The target is YALI0E09427p from Yarrowia, possibly one domain of the full protein: MTITDLHSLGEFEEAIKSEELTVIKFSTKTCIPCKMIAPVYEKYSKAYKGAKYYNCDSEELVEVASMVPVSSVPTFALYKNGEIVLIVSGNGADPRKLRSGIRKYAAKDETKKPRPVTNGIKKRRRPKKIT

The starting design is a 75-residue minibinder: NIEETIKQMMKYALEWIKQNPSPDEKREAIRFFRNAVREFMSPPDADDDDEEMSAEEQAFVAAFEQLLQQMLQQQ

In silico complex, binder last:
Amino acid sequence: MTITDLHSLGEFEEAIKSEELTVIKFSTKTCIPCKMIAPVYEKYSKAYKGAKYYNCDSEELVEVASMVPVSSVPTFALYKNGEIVLIVSGNGADPRKLRSGIRKYAAKDETKKPRPVTNGIKKRRRPKKIT
Amino acid sequence: NIEETIKQMMKYALEWIKQNPSPDEKREAIRFFRNAVREFMSPPDADDDDEEMSAEEQAFVAAFEQLLQQMLQQQ
Repeated sequence: MTITDLHSLGEFEEAIKSEELTVIKFSTKTCIPCKMIAPVYEKYSKAYKGAKYYNCDSEELVEVASMVPVSSVPTFALYKNGEIVLIVSGNGADPRKLRSGIRKYAAKDETKKPRPVTNGIKKRRRPKKIT
Repeated sequence: NIEETIKQMMKYALEWIKQNPSPDEKREAIRFFRNAVREFMSPPDADDDDEEMSAEEQAFVAAFEQLLQQMLQQQ
């Protein structure tokens, strides 16, 4: 299990200061969509190791919820170095957008280097082979 | 075990609509369910594109969505 519950403002402040990506799921005890998406969030926490994953009850930690801010649940807030880099909320908090954000901001795996992108040379302007 | 997780997601979708039975909330719950199931089944190393799911997997997701819609019509 790789998801940690936040219990105080101090724990929240410590978590978001990390240079490593911090992902926080905001929920409440009665939020049905939050329960429905929880298996997807757990899957991501196991799949994408270049980040730390947290749960935060926005009704218990009202100060924290107001700082982000959290206006609906579920909301996913992504932090690096004390700064928000992405909020995924509204219209049911799209899990694809969350996955894309995690992949974008998580620490890179040294074994999968990004390929250099050279303008106009690497990509074929016609995708079909010559006939 | 994938099926058991998806059935639990369906249970939550039904509870959502029971608590908020408007047509707008029903559409939102179905959409949220579909998106959650799709992402739960997607390979974790997939790119942002949606094409990684096979036709069989896509049909499987659609079958659960259809089942959810059928169960909601009987409420």

The site on the target is mostly helical. It includes a largely hydrophobic stretch (I32, P33, M36, I37, P39, V40), the tyrosines Y44 and Y48, a loop from N91 to A93 with P95 nearby, and the basic residues K35, K43, R96, R99 and R103. The binder faces it with its first two helices and the loop that follows them.

All structures and effects on binding here come from computed models of the complex, not from measurements.

## Variant 1: position 44

The first mutation is P to I at position 44, in the binder's loop. The proline rests against target A47, and its backbone hydrogen-bonds to target Y48.

Relative to the starting design, the mutation is predicted to leave complex formation unaffected. Isoleucine keeps both interactions and also reaches target K43, so the proline ring appears dispensable. The starting design stays in place.

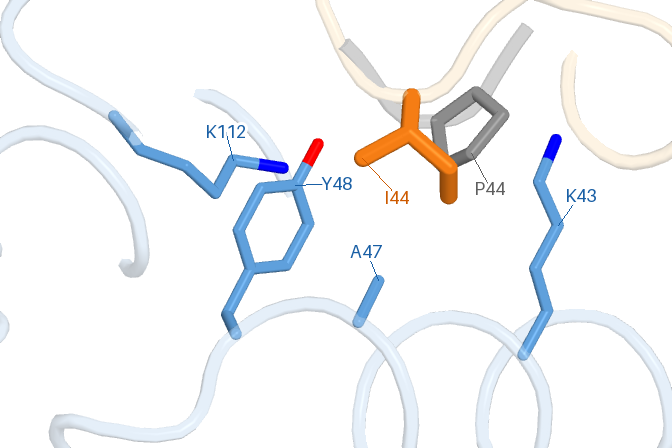
P to I at binder position 44 near target K43, A47 and Y48, with the old side chain gray, the new one orange and the target's residues blue. In every panel, a dashed line is a polar contact in that particular model; only those that persist from model to model count as bonds in the text.

## Variant 2: position 40

Next is F to I at position 40, in helix 2. The phenylalanine lies against target P39 and V40 and makes a backbone hydrogen bond to target K43.

The modelled effect is to leave binding about as it is. Isoleucine has the same partners, which suggests that this patch does not require an aromatic ring. The mutation is not kept.

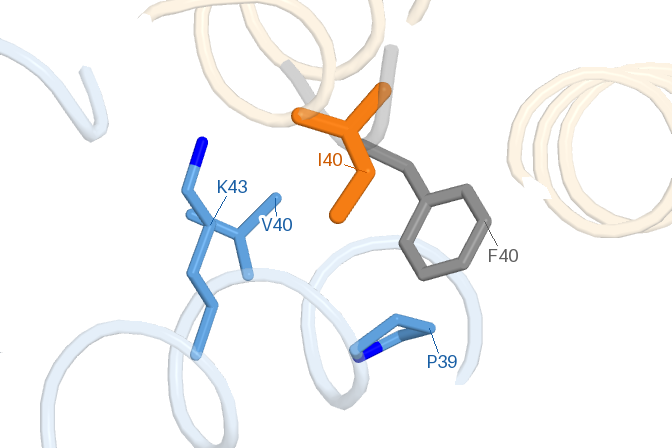
F to I at binder position 40, with target P39, V40 and K43.

## Variant 3: position 42

Here the mutation is S to Q at position 42, a loop residue whose backbone hydrogen-bonds to target K43.

For this variant, the interface is expected to bind much as before. Glutamine keeps the bond, as it can when the side chain is not the part involved. Binder R31 and D48 lose contacts at no evident cost, and we retain the serine.

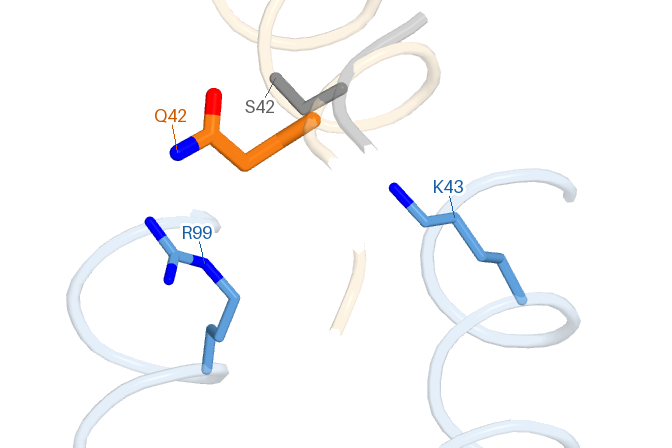
S to Q at binder position 42, with target K43 and R99.

## Variant 4: positions 19, 39 and 46

This variant combines Q to S at position 19, E to D at position 39 and A to E at position 46. Binder Q19 only grazes target I32, and the backbone of binder A46 bonds to target R99. Binder E39 forms a salt bridge with target R99, hydrogen-bonds to Y44 and, through its backbone, to K43, and lies against P95 and R96.

With these mutations, the binder is predicted to grip the target less well. The shorter D39 keeps the polar interactions and adds a salt bridge to target K43, but no longer reaches R96. Neither S19 nor E46 holds a steady contact. Any of these losses could be responsible, and none of the mutations is carried forward.

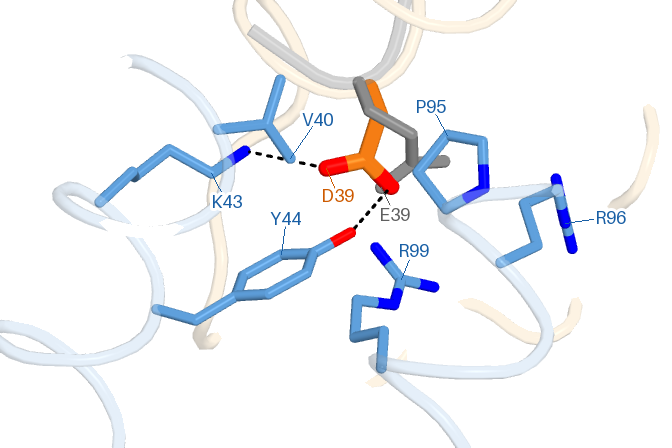
E to D at binder position 39, with target V40, K43, Y44, P95, R96 and R99.

## Variant 5: position 36

Consider A to L at position 36, in helix 2. The alanine makes only glancing contact with target M36, I37, V40 and P95.

If leucine is introduced, the computed verdict for binding is improvement. It packs against all of those residues, and the likely reason for the gain is that it fills a hydrophobic hollow that a methyl group leaves mostly empty. Nearby, binder A13 now meets target M36 while binder M9 leaves it, and binder D48 gains a salt bridge to target R99. This becomes the best design so far.

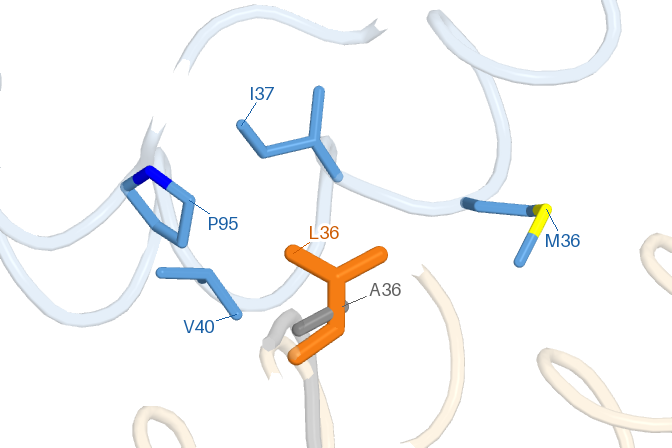
A to L at binder position 36, with target M36, I37, V40 and P95.

## Variant 6: position 46

The mutation is A to Q at position 46. In the L36 design, the backbone of this loop alanine hydrogen-bonds to target R103.

The glutamine binder is a comparable predicted hit to the best design so far. Its backbone bonds to both target R99 and R103, but the side chain finds no partner, which may explain the lack of benefit. Alanine stays.

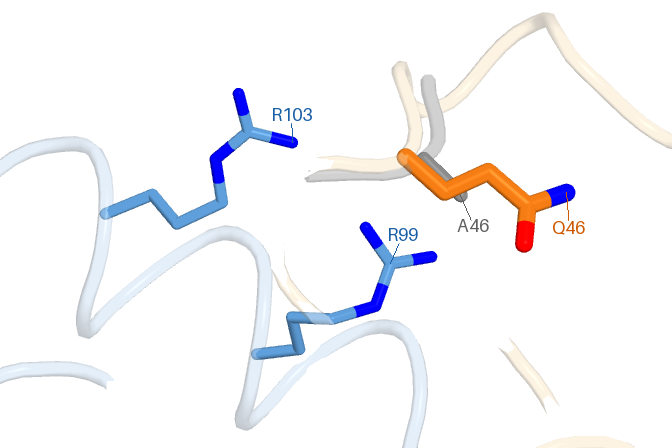
A to Q at binder position 46, with target R99 and R103.

## Variant 7: positions 13, 16 and 31

Now we take A to M at position 13, W to V at position 16 and R to I at position 31. Binder A13 touches target M36, W16 spreads across target I32, P33 and M36, and R31 just brushes target N91.

Relative to the best design so far, this set is predicted to strongly disfavor complex formation. M13 still meets target M36, but V16 reaches only I32, I31 has no stable partner, and binder E15 leaves I32. Losing the broad tryptophan ring is a plausible cause, although it is not tested alone. The set is dropped.

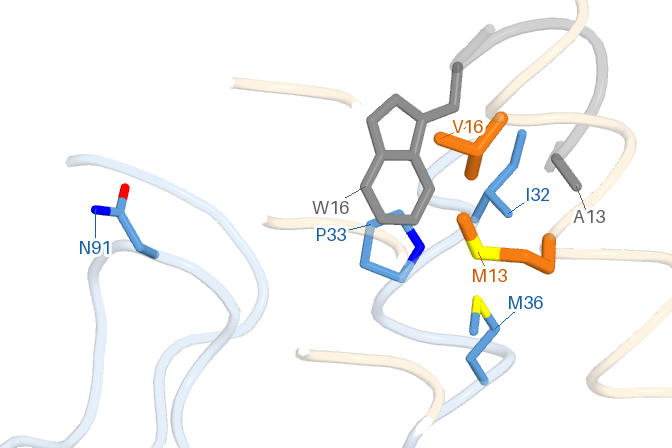
W to V at binder position 16 and A to M at position 13, with target I32, P33, M36 and N91.

## Variant 8: positions 16, 28 and 40

The mutations are W to Y at position 16, E to A at position 28 and F to L at position 40. Binder W16 covers target I32, P33 and M36, E28 skims target N91, and F40 sits on target P39 and V40.

What they do to predicted binding is weaken it. L40 preserves the phenylalanine's contacts, and A28 gives up only a marginal one. Y16, however, retains just target I32, hinting that a smaller aromatic ring cannot span the patch. These mutations are set aside.

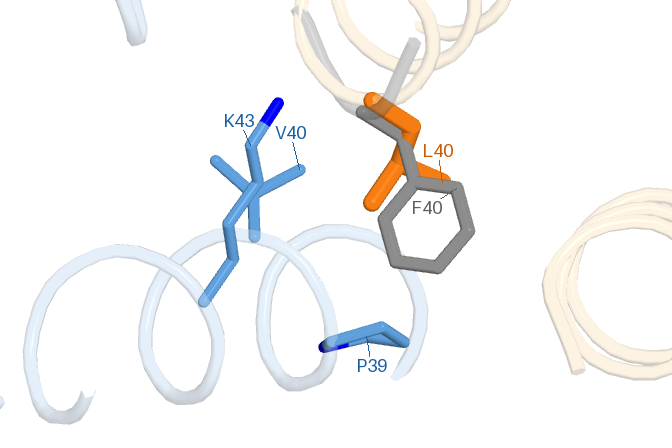
F to L at binder position 40, with target P39, V40 and K43.

## Variant 9: position 36

This time the mutation is L to G at position 36, where leucine nestles among target M36, I37, V40 and P95.

The modelled interface binds worse. Glycine is left with faint contact to target I37, V40 and P95. It probably reopens the hollow, and it also supports a helix poorly. With both glycine and alanine behind leucine, hydrophobic bulk seems to matter here, and L36 remains.

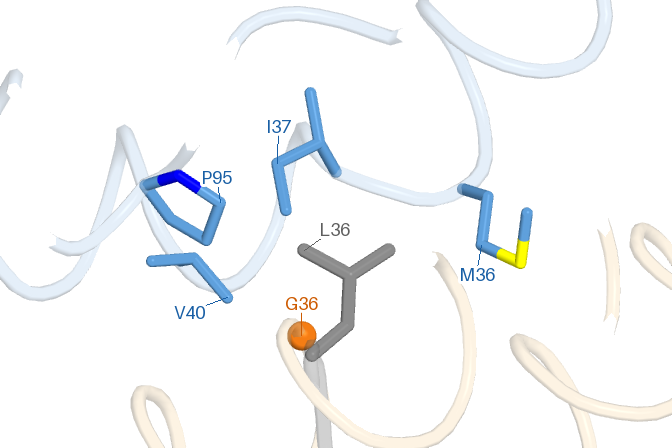
L to G at binder position 36, with target M36, I37, V40 and P95.

## Variant 10: positions 12, 29 and 45

We combine Y to M at position 12, A to F at position 29 and D to Y at position 45. Binder Y12 lies on target I32, K35 and M36. Binder A29 hardly reaches target M36, and D45 hardly reaches target R103.

This binder is expected to grip the target far worse. M12 loses target I32, while F29 gains M36 and Y45 engages A47 and Y48. Meanwhile, binder A13 and W16 both lose target M36. The bulky F29 may be crowding them out, though the mutations cannot be judged separately. None is kept.

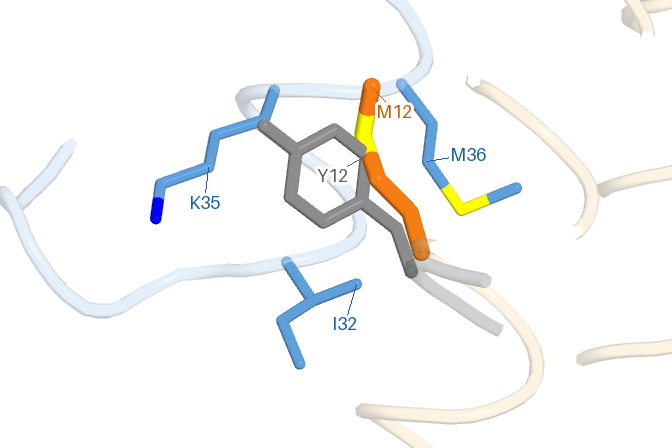
Y to M at binder position 12, with target I32, K35 and M36 and the old binder laid onto the new pose.

## Variant 11: positions 12, 28 and 48

The mutations are Y to L at position 12, E to A at position 28 and D to G at position 48. Binder Y12 contacts target I32, K35 and M36, E28 grazes target N91, and D48 forms a salt bridge with target R99.

The predicted verdict for binding is essentially no change. L12 covers the same residues as tyrosine, A28 has no lasting contact, and G48 trades the salt bridge for a backbone bond to target R96. Neither the ring nor that salt bridge appears essential. The best design so far stands.

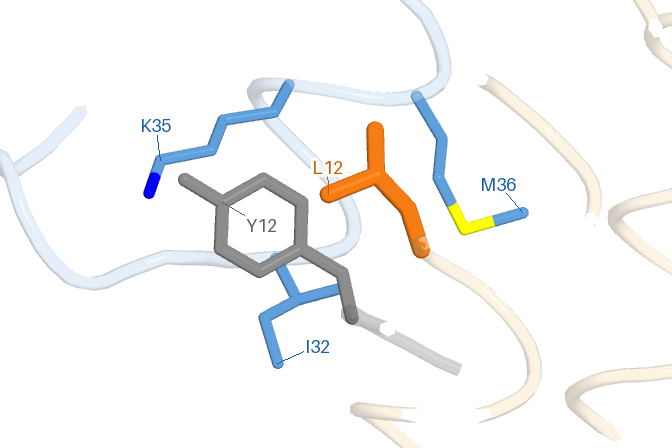
Y to L at binder position 12, with target I32, K35 and M36.

## Variant 12: positions 15, 16 and 46

Here we have E to I at position 15, W to A at position 16 and A to D at position 46. Binder E15 leans on target I32, W16 on I32, P33 and M36, and the A46 backbone bonds to target R103.

The result is a weaker computed hit than the best design so far. I15 keeps target I32, but A16 loses P33 and M36, and D46 has no steady partner. The position 16 losses echo those with valine and tyrosine, and the position 46 loss echoes that with glutamate, so either could contribute. The variant is discarded.

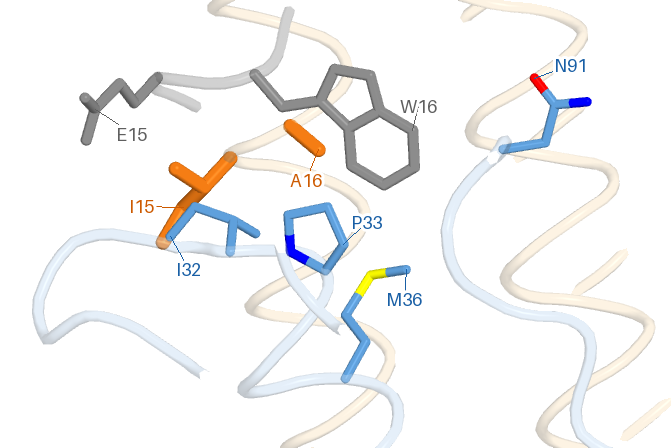
W to A at binder position 16 and E to I at position 15, with target I32, P33, M36 and N91.

## Variant 13: position 15

The mutation is E to R at position 15, where the glutamate rests against target I32.

In the model, this charge reversal seems to leave complex formation unaffected. Arginine rests on target I32 too, so the contact probably uses the aliphatic stem that both side chains share. Glutamate is retained.

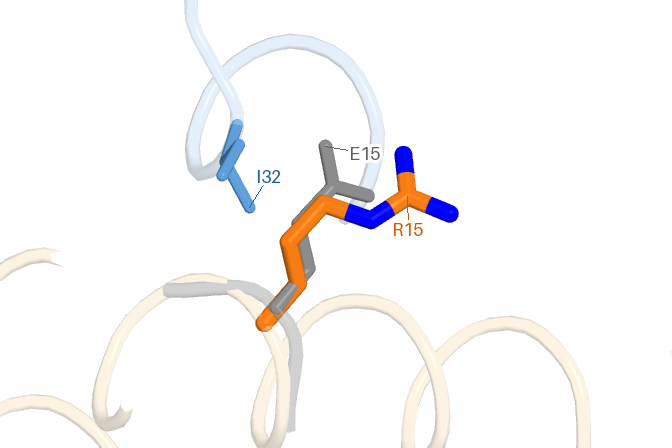
E to R at binder position 15, with target I32.

## Variant 14: positions 9, 12 and 40

This variant has M to I at position 9, Y to L at position 12 and F to M at position 40. Binder M9 touches target P39, Y12 touches target I32, K35 and M36, and F40 touches target P39 and V40, with a backbone bond to K43.

Their predicted effect on binding is to strengthen it. I9 reaches target M36 as well as P39, L12 and M40 keep their predecessors' partners, and binder E39 gains target V40. These aliphatic side chains may fit the hydrophobic surface more closely, but no single mutation can take the credit. All three enter the best design so far.

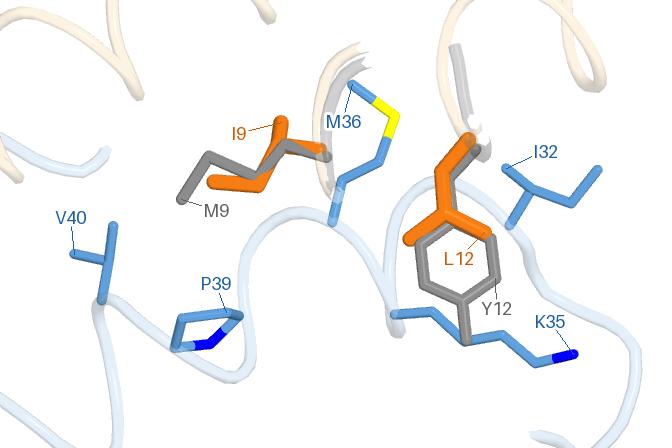
Y to L at binder position 12 and M to I at position 9, with target I32, K35, M36, P39 and V40.

## Variant 15: position 49

Next is D to P at position 49, a loop residue that scarcely touches target R96.

For the proline variant, the interface is predicted to bind about the same. Its contact with target R96 is just as slight, consistent with a peripheral position. The mutation is not adopted.

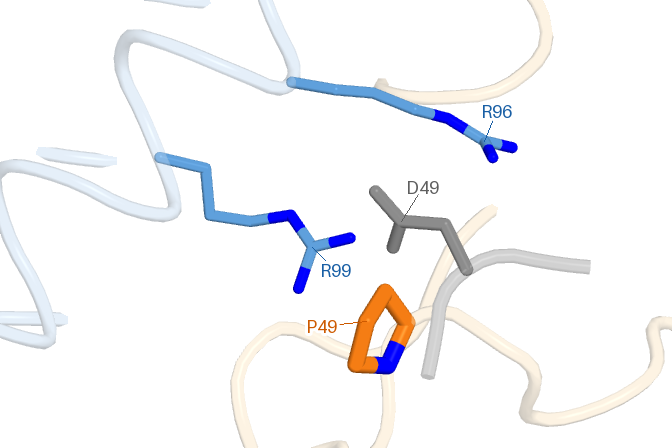
D to P at binder position 49, with target R96 and R99.

## Variant 16: positions 32, 39 and 44

The mutations are F to W at position 32, E to M at position 39 and P to D at position 44. Binder F32 lies against target P33, M36, I37 and G92. Binder E39 bonds to target Y44 and R99 while touching V40, P95 and R96, and binder P44 sits on target A47 and Y48.

With these mutations, the modelled grip on the target is worse. W32 adds hydrogen bonds to the backbone of target G92 and A93, but M39 cannot make the R99 salt bridge or the Y44 hydrogen bond, and D44 stops packing on Y48. Binder I9, A13 and W16 also lose target M36. The new bonds apparently do not offset these losses, and the set is not kept.

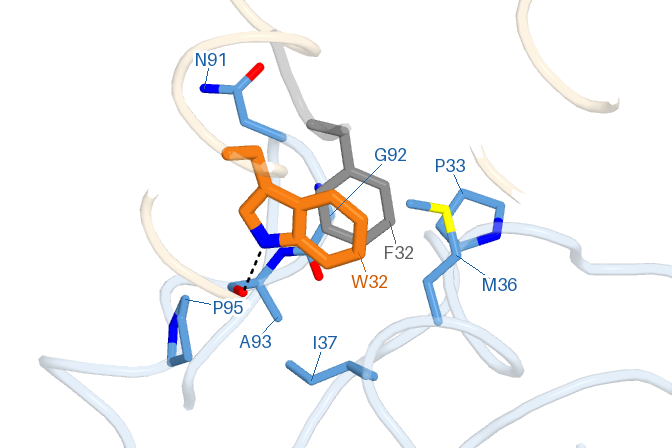
F to W at binder position 32, with target P33, M36, I37, N91, G92, A93 and P95.

## The final design

The best design overall is variant 14, with A to L at position 36, M to I at position 9, Y to L at position 12 and F to M at position 40. Its interface is modelled with confidence, and it is predicted to bind better than the starting design.

Its sequence is: NIEETIKQIMKLALEWIKQNPSPDEKREAIRFFRNLVREMMSPPDADDDDEEMSAEEQAFVAAFEQLLQQMLQQQ

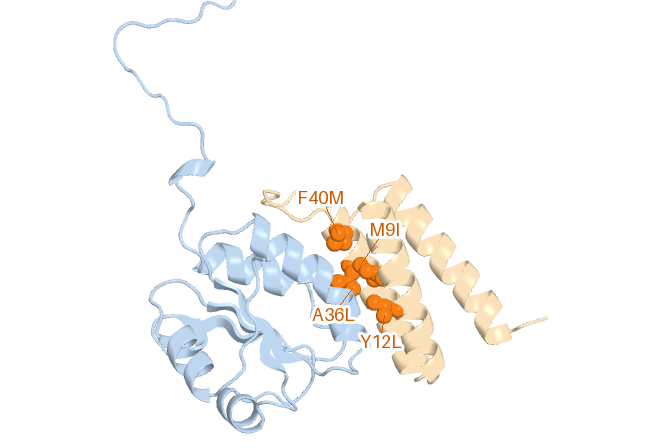
The final complex, with the target pale blue, the binder pale orange and the side chains that differ from the start shown as orange spheres.

## What this target wants from a binder

The predictions favor close hydrophobic packing around target M36, which binder I9, L12, A13, W16, F32 and L36 all touch. The clearest preference is for leucine over alanine or glycine at binder position 36. They also favor aliphatic residues at binder positions 9, 12 and 40, as the combination of isoleucine, leucine and methionine.

Binder W16 and E39 look worth preserving, the first to span target I32, P33 and M36, and the second to pair with target Y44 and R99 while reaching R96. Every variant replacing either fares worse, though always alongside other mutations. The same caveat applies to avoiding acidic residues at binder position 46 and added bulk at positions 29 and 32, which accompanies lost contacts with target M36.

Binder positions 15, 42, 44 and 49 each tolerate the single mutation tried, as position 46 tolerates glutamine. Extra contacts along the loop bring no predicted gain, so the models favor filling the hydrophobic site without displacing the side chains already seated there.